# Designing a minibinder for an HTH gntR-type domain-containing protein

The target is an HTH gntR-type domain-containing protein from Actinomycetes.

Target sequence: MTLDPDISTPLWRQLVDVLVARIEDGTYRKGGRLPSEVSLQQEFGVARGTVRHALQHLVAEGIAETTNGKGTYVRP

Starting minibinder: SRKAREAALKKQIAENMAKKEKIDDEQHAYVKQLVAERRAQGSEPGLTEDAVVRELKANDPQYQKDMARYLELLAENDAINAELQ

Structure prediction before any mutation:
Amino acid sequence: MTLDPDISTPLWRQLVDVLVARIEDGTYRKGGRLPSEVSLQQEFGVARGTVRHALQHLVAEGIAETTNGKGTYVRP
Amino acid sequence: SRKAREAALKKQIAENMAKKEKIDDEQHAYVKQLVAERRAQGSEPGLTEDAVVRELKANDPQYQKDMARYLELLAENDAINAELQ
């Protein structure tokens, strides 16, 4: 899956949309762990700030939660 | 003893976390430096960190090696956590 830097939608927003779709289709299980920040950087070819922005958005929307020192998880 | 083994494994997890955080922080700082330097040269005023990361991922063996090491440290910690269950 490749994000498009040449459209008006910011890369962090495009990443959110991909992650949400993967949660909805069961690729990421409810209660399960999302890929690490570096894994997402490597998969999508985006910088750390872009990945952090996308993950922070998922947390703010109640879709994901951060566990101290354990990463970001899909809310059950 | 089981208690001593669990303490050693938890210590290894913490050491691996510190190593991977250092890799991530150093690479982030390097990307920021490259963006700043290339923007200052005047030919790439709109250069983004995302674009630099994409270039490094495709073309820079040291960047590729560092990211592989980060992922190895995560995989090691996943295995240790499974053992601690």

Every structure and every effect on binding described here is computed, and none has been measured.

## Trial 1: V53->F and M67->F

What happens when phenylalanine replaces both V53 and M67 in the binder?

The pair is strongly disfavored by the calculation, so the starting design remains the reference. V53, in helix 2, rests against target V46 and A47, while M67, in helix 3, meets target Q42. The variant cannot be placed reliably on the target. Either ring might crowd its surroundings, but this trial cannot separate them.

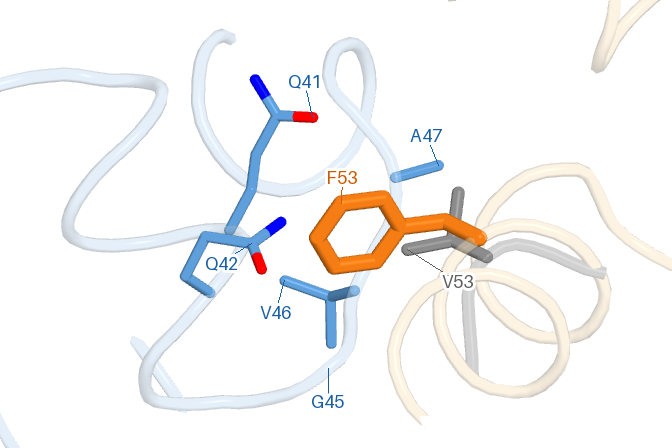
V53->F overlaid on the reference pose near target Q41, V46 and A47, with the old side chain gray, the new one orange and target residues blue. The close-ups each come from a single predicted structure, whose polar contacts are dashed; some don't hold up in repeat predictions, and the text doesn't count them.

## Trial 2: D24->S and G46->S

How does the binder fare with serine at positions 24 and 46?

The calculation favors this variant, which becomes the reference. In helix 1, D24 forms salt bridges with target R48 and R52 but also lies near the like-charged target E37. S24 gives up those bridges and hydrogen-bonds to R48, plausibly relieving repulsion. Binder M67 also gains contact with target V38.

Binder loop position 46 has no lasting target contact as either glycine or serine. Position 24 is thus the likelier source of the gain, though neither substitution is tested alone.

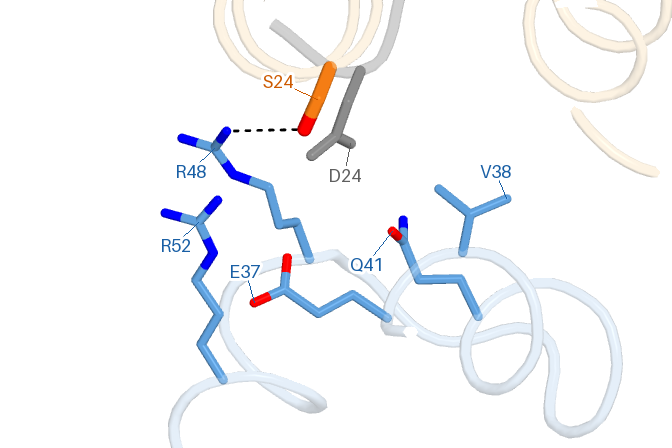
D24->S beside target E37, R48 and R52.

## Trial 3: K20->Y and M67->F

What comes of aromatic side chains at binder positions 20 and 67?

They are strongly disfavored by the calculation, and the reference stands. K20, in helix 1, makes no persistent target contact, whereas M67 lies against target V38 and Q42. The variant has no dependable binding pose. F67 is a suspect because it also appears in trial 1, but Y20 could contribute.

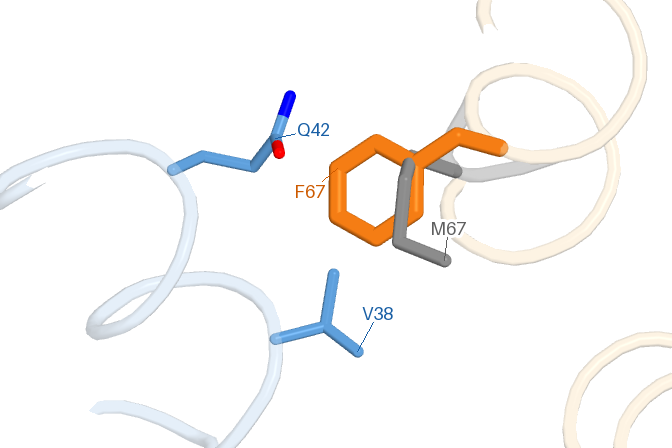
M67->F overlaid on the reference pose near target V38 and Q42.

## Trial 4: M67->F

What does M67->F do on its own?

The calculation strongly disfavors it, and it is dropped. The contacts of M67 with target V38 and Q42 give way to an uncertain pose, so this substitution alone is enough to unsettle the model. A flexible methionine may fit where a rigid ring cannot, given the current neighbors.

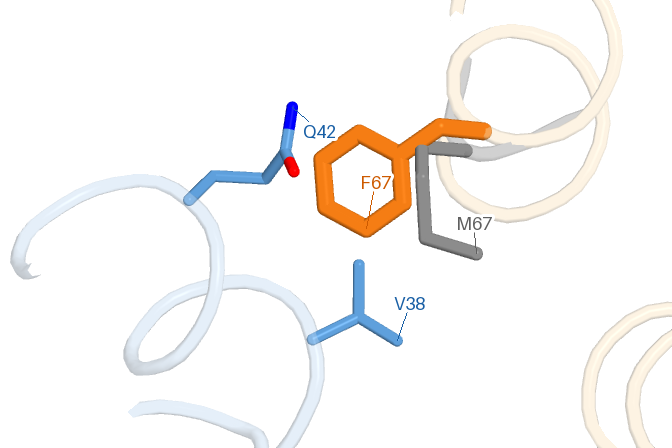
M67->F overlaid on the reference pose, with target V38 and Q42.

## Trial 5: M67->F and Y70->M

And if M67->F is accompanied by Y70->M?

This combination is strongly favored by the calculation and becomes the reference. F67 keeps the methionine's contacts with target V38 and Q42 and adds Q41. M70 lies against V38, as the tyrosine did. Binder L74 now reaches V38 too, while binder K57 stops packing against Q42.

The only difference from trial 4 is Y70->M, so position 70 changes how F67 fares. The two sit about a turn apart in helix 3, suggesting that neighboring rings crowd each other and methionine makes room. What M70 would do without F67 is untested.

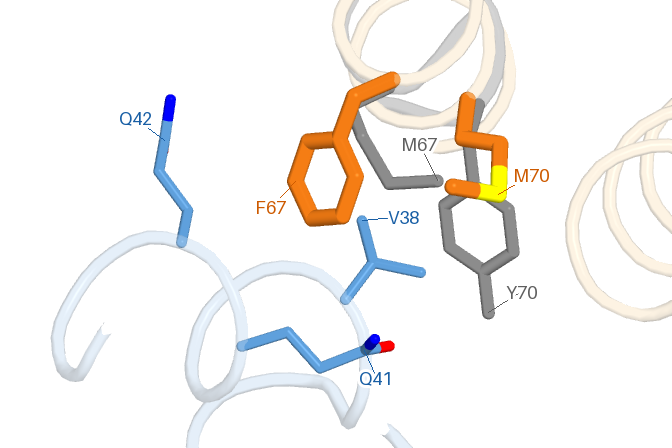
M67->F and Y70->M beside target V38, Q41 and Q42.

## Trial 6: D50->S and V53->R

How does helix 2 of the binder respond to D50->S with V53->R?

The result is strongly disfavored by the calculation, and neither substitution is kept. Binder D50 touches target L11 and V46 and hydrogen-bonds to target T50 and the backbone of A47. V53 covers target V46 and A47. No trustworthy pose emerges for the variant. Serine may be too short for the aspartate's hydrogen bonds, and arginine may suit the nonpolar patch poorly.

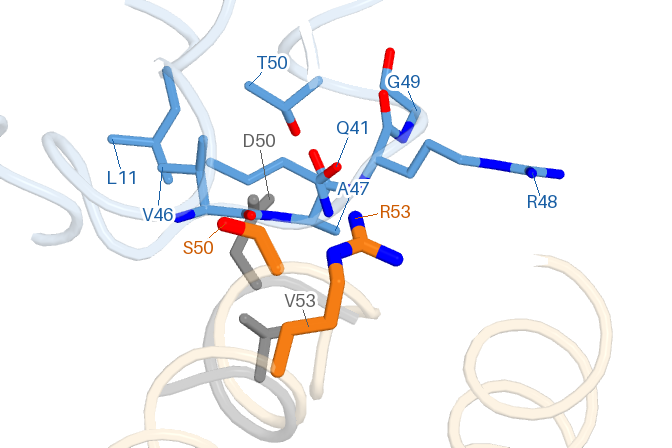
D50->S and V53->R overlaid on the reference pose near target L11, V46, A47 and T50.

## Trial 7: L71->K

What is the effect of lysine in place of binder L71?

The calculation strongly disfavors the substitution, leaving the reference unchanged. L71, in helix 3, sits against target V38, and with K71 the model finds no reliable placement. A likely reason is that lysine brings a charge into a hydrophobic contact, where shedding its water is costly.

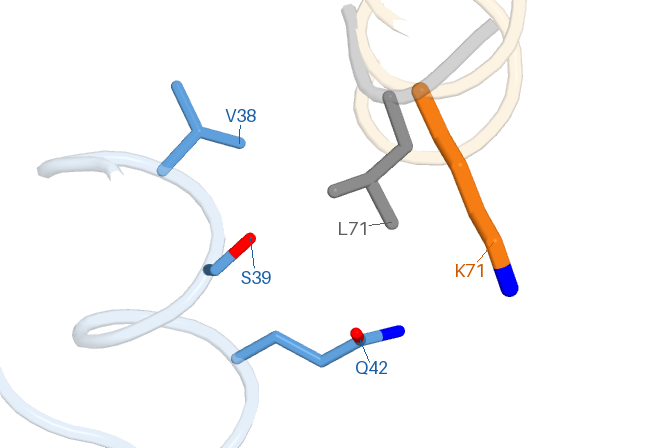
L71->K overlaid on the reference pose near target V38, S39 and Q42.

## Trial 8: R54->K

Does it matter whether binder position 54 holds arginine or lysine?

The calculation has no clear preference, so R54 stays. From helix 2, the arginine hydrogen-bonds to the backbone of target G45, which K54 only grazes. Binder D50 also loses its packing against target V46. These contacts seem dispensable, at least while position 54 remains long and positive.

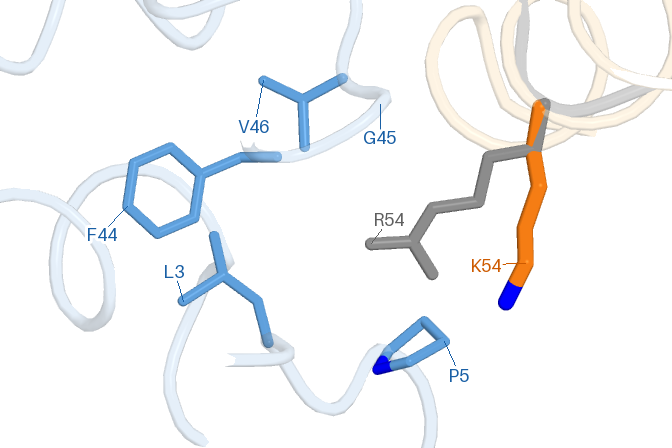
R54->K beside target F44, G45 and V46.

## Trial 9: S24->L

How does leucine compare with serine at binder position 24?

Leucine is disfavored by the calculation, and the reference keeps S24. L24 leans against target R48 but cannot make the serine's hydrogen bond. Binder H28 gains a hydrogen bond to R48, and binder K57 gains contact with target Q42 and G45, yet these do not compensate. A small, neutral, polar side chain seems better matched to this charged surface.

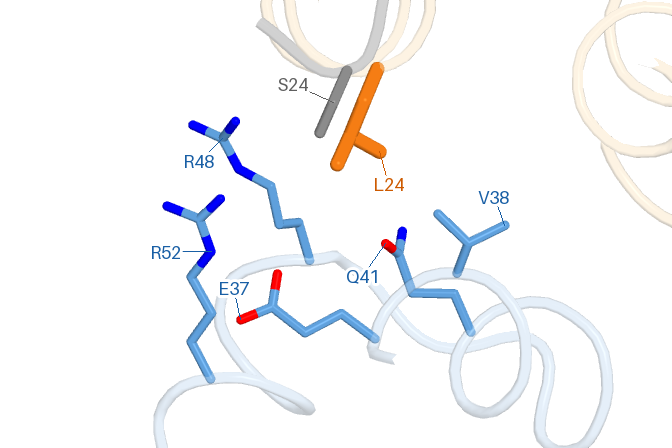
S24->L beside target E37, R48 and R52.

## Trial 10: K20->D and F67->E

What follows when binder positions 20 and 67 both turn acidic?

The calculation strongly disfavors the pair, and both are discarded. K20 only brushes target V38, while F67 lies across target V38, Q41 and Q42. The variant's pose is unresolved. Trading that broad ring for a charge is the more obvious liability, although D20 may share the blame.

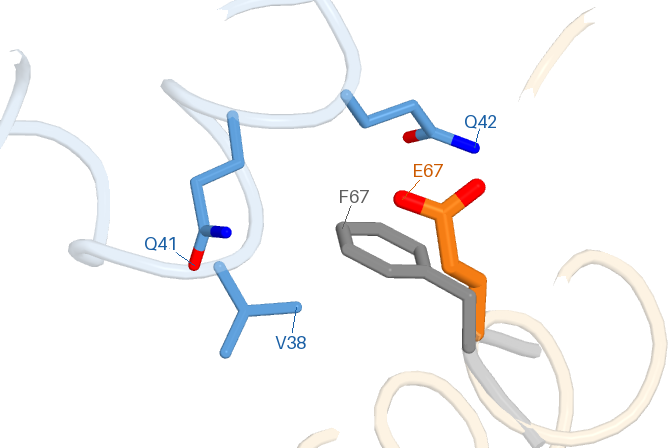
F67->E overlaid on the reference pose near target V38, Q41 and Q42.

## Trial 11: D25->E

What does lengthening the acid at binder position 25 do?

It is neither favored nor disfavored by the calculation, and D25 is retained. Both side chains reach from helix 1 to form a salt bridge with target R48. The long, flexible arginine can presumably accommodate either length.

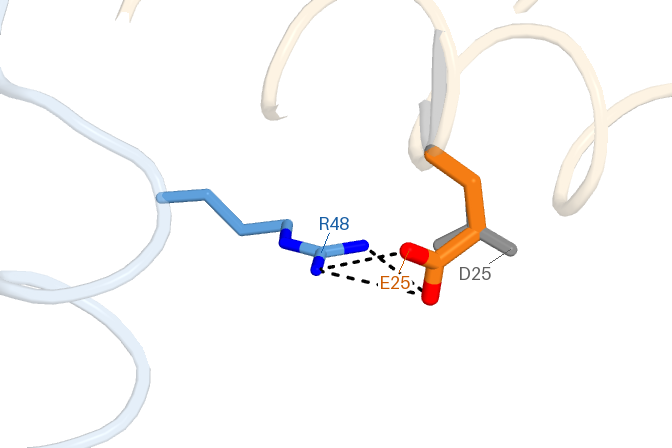
D25->E beside target R48.

## Trial 12: E21->L and R54->I

How do hydrophobic replacements for binder E21 and R54 fare?

Together they are strongly disfavored by the calculation, so the reference holds. E21, in helix 1, forms a salt bridge with target R52, and R54 hydrogen-bonds to the backbone of target G45. Neither new side chain can make such a bond, and the pose becomes uncertain. Since lysine is tolerated at 54, losing that hydrogen bond alone is an unlikely explanation. The lost salt bridge or isoleucine's shape and lack of charge may matter more.

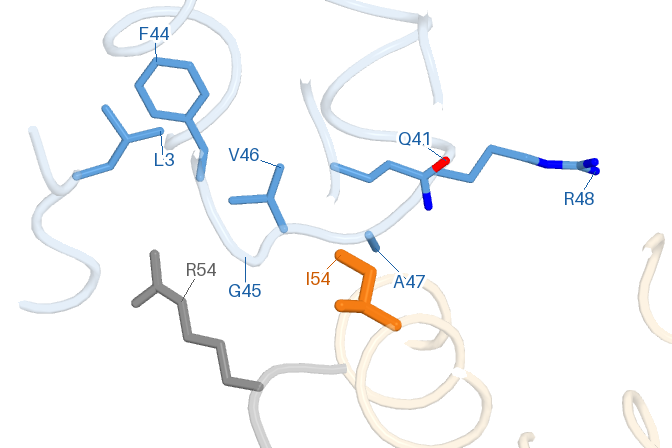
R54->I overlaid on the reference pose near target F44, G45 and V46.

## Trial 13: V53->F

What does V53->F do as a single substitution in the current reference?

It is favored by the calculation and is carried forward. F53 keeps the valine's contacts with target V46 and A47 and extends to Q41 and G45, although binder K57 loses its hydrogen bond to the backbone of target Q42. The ring probably helps by covering more surface. In hindsight, the outcome of trial 1 may reflect F67 beside Y70 rather than any problem with F53.

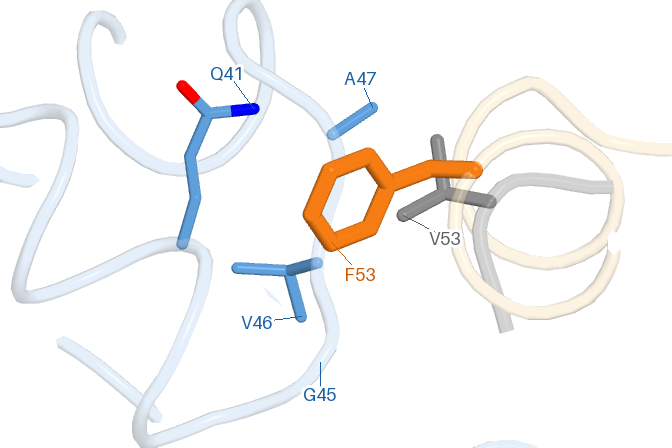
V53->F beside target Q41, G45, V46 and A47.

## Trial 14: D50->F and M70->K

What happens with phenylalanine at binder position 50 and lysine at 70?

The calculation strongly disfavors this variant, and it is set aside without a credible pose. F50 cannot reproduce the aspartate's hydrogen bonds to target A47 and T50, and K70 puts a charge where methionine meets target V38. Either could account for the result.

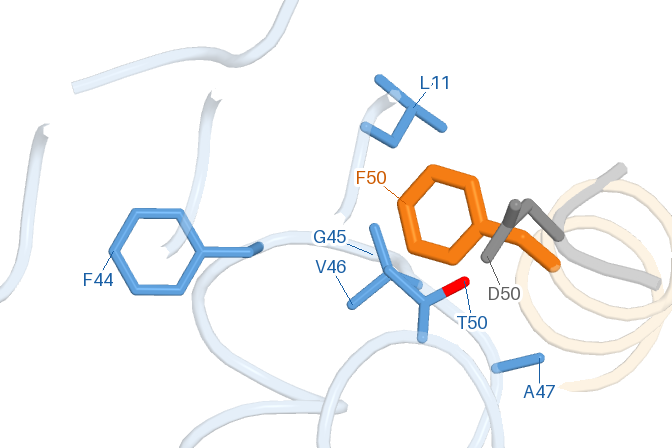
D50->F overlaid on the reference pose near target L11, V46, A47 and T50.

## Trial 15: D50->V and F53->L

How do the aliphatic substitutions D50->V and F53->L affect the binder?

They are strongly disfavored by the calculation, and the reference is unchanged. Valine lacks the oxygens that hydrogen-bond to target A47 and T50, and leucine offers less surface than F53 for target Q41, G45, V46 and A47. The variant cannot be positioned with confidence. Because earlier references bind in the model with just valine at 53, losing D50 is the likelier cause.

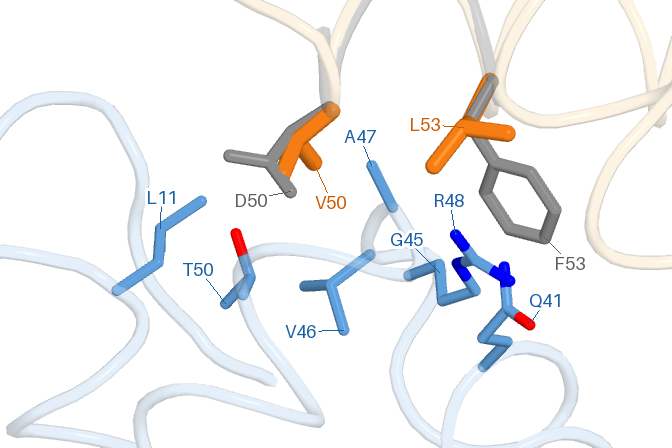
D50->V and F53->L overlaid on the reference pose near target G45, V46, A47 and T50.

## Trial 16: D50->E and F67->R

What results from glutamate at binder position 50 with arginine at 67?

Strongly disfavored by the calculation, this pair yields no settled pose and is not adopted. E50 keeps the charge, but its extra length may misalign the hydrogen bonds to target A47 and T50. R67 replaces the ring over target V38, Q41 and Q42 with a charged group. Their effects cannot be separated.

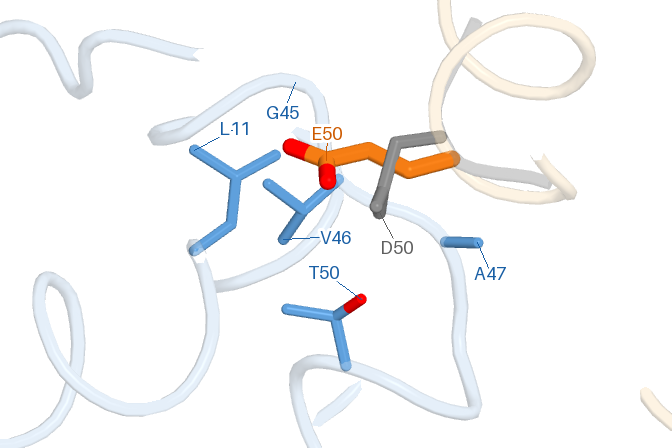
D50->E overlaid on the reference pose near target L11, A47 and T50.

## Trial 17: E49->W

How does tryptophan fare in place of binder E49?

The calculation strongly disfavors it, and E49 stays. This helix 2 glutamate makes only glancing contact with target A47, yet the variant has no reliable pose. The contacts do not explain so large an effect, though added bulk or lost charge beside binder D50 could play a part.

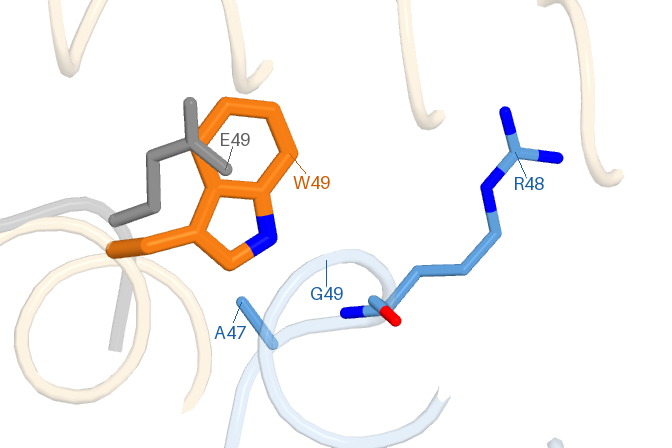
E49->W overlaid on the reference pose near target A47, R48 and G49.

## The final design

The best design overall is the reference from trial 13, which carries D24->S, G46->S, V53->F, M67->F and Y70->M. The calculation strongly favors it over the start and predicts its interface with confidence.

Final sequence: SRKAREAALKKQIAENMAKKEKISDEQHAYVKQLVAERRAQGSEPSLTEDAVFRELKANDPQYQKDFARMLELLAENDAINAELQ

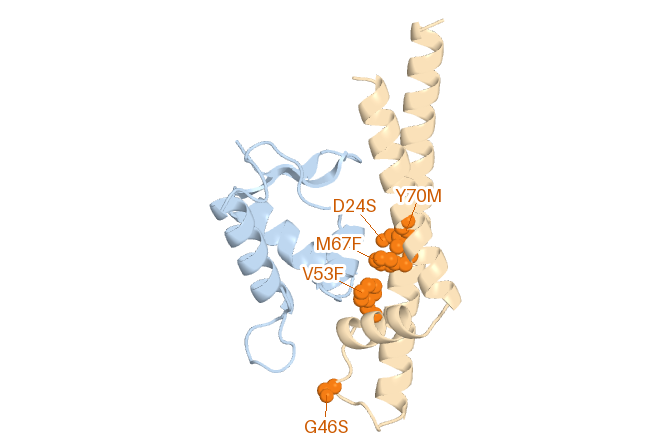
The whole final complex, with the target pale blue, the binder pale orange and side chains that differ from the start as orange spheres.

## What this target wants from a binder

The predictions favor a hydrophobic cluster around target V38, supplied by binder F67, M70, L71 and L74, with D78 forming a salt bridge to target R33. Phenylalanine at 67 is favored with methionine at 70 and disfavored beside tyrosine. Charges in the cluster are best avoided, most clearly lysine at 71.

Along the target loop from G45 to A47, the predictions favor phenylalanine at binder position 53 and keeping aspartate at 50 for its hydrogen bonds. Every variant lacking D50 is strongly disfavored, though each also carries another substitution. Binder position 54 accepts arginine or lysine, while tryptophan at 49 is disfavored.

Around target R48, the predictions favor polar partners: a small, neutral serine at binder position 24 rather than leucine, and either acid at 25, with H28 resting against the arginine.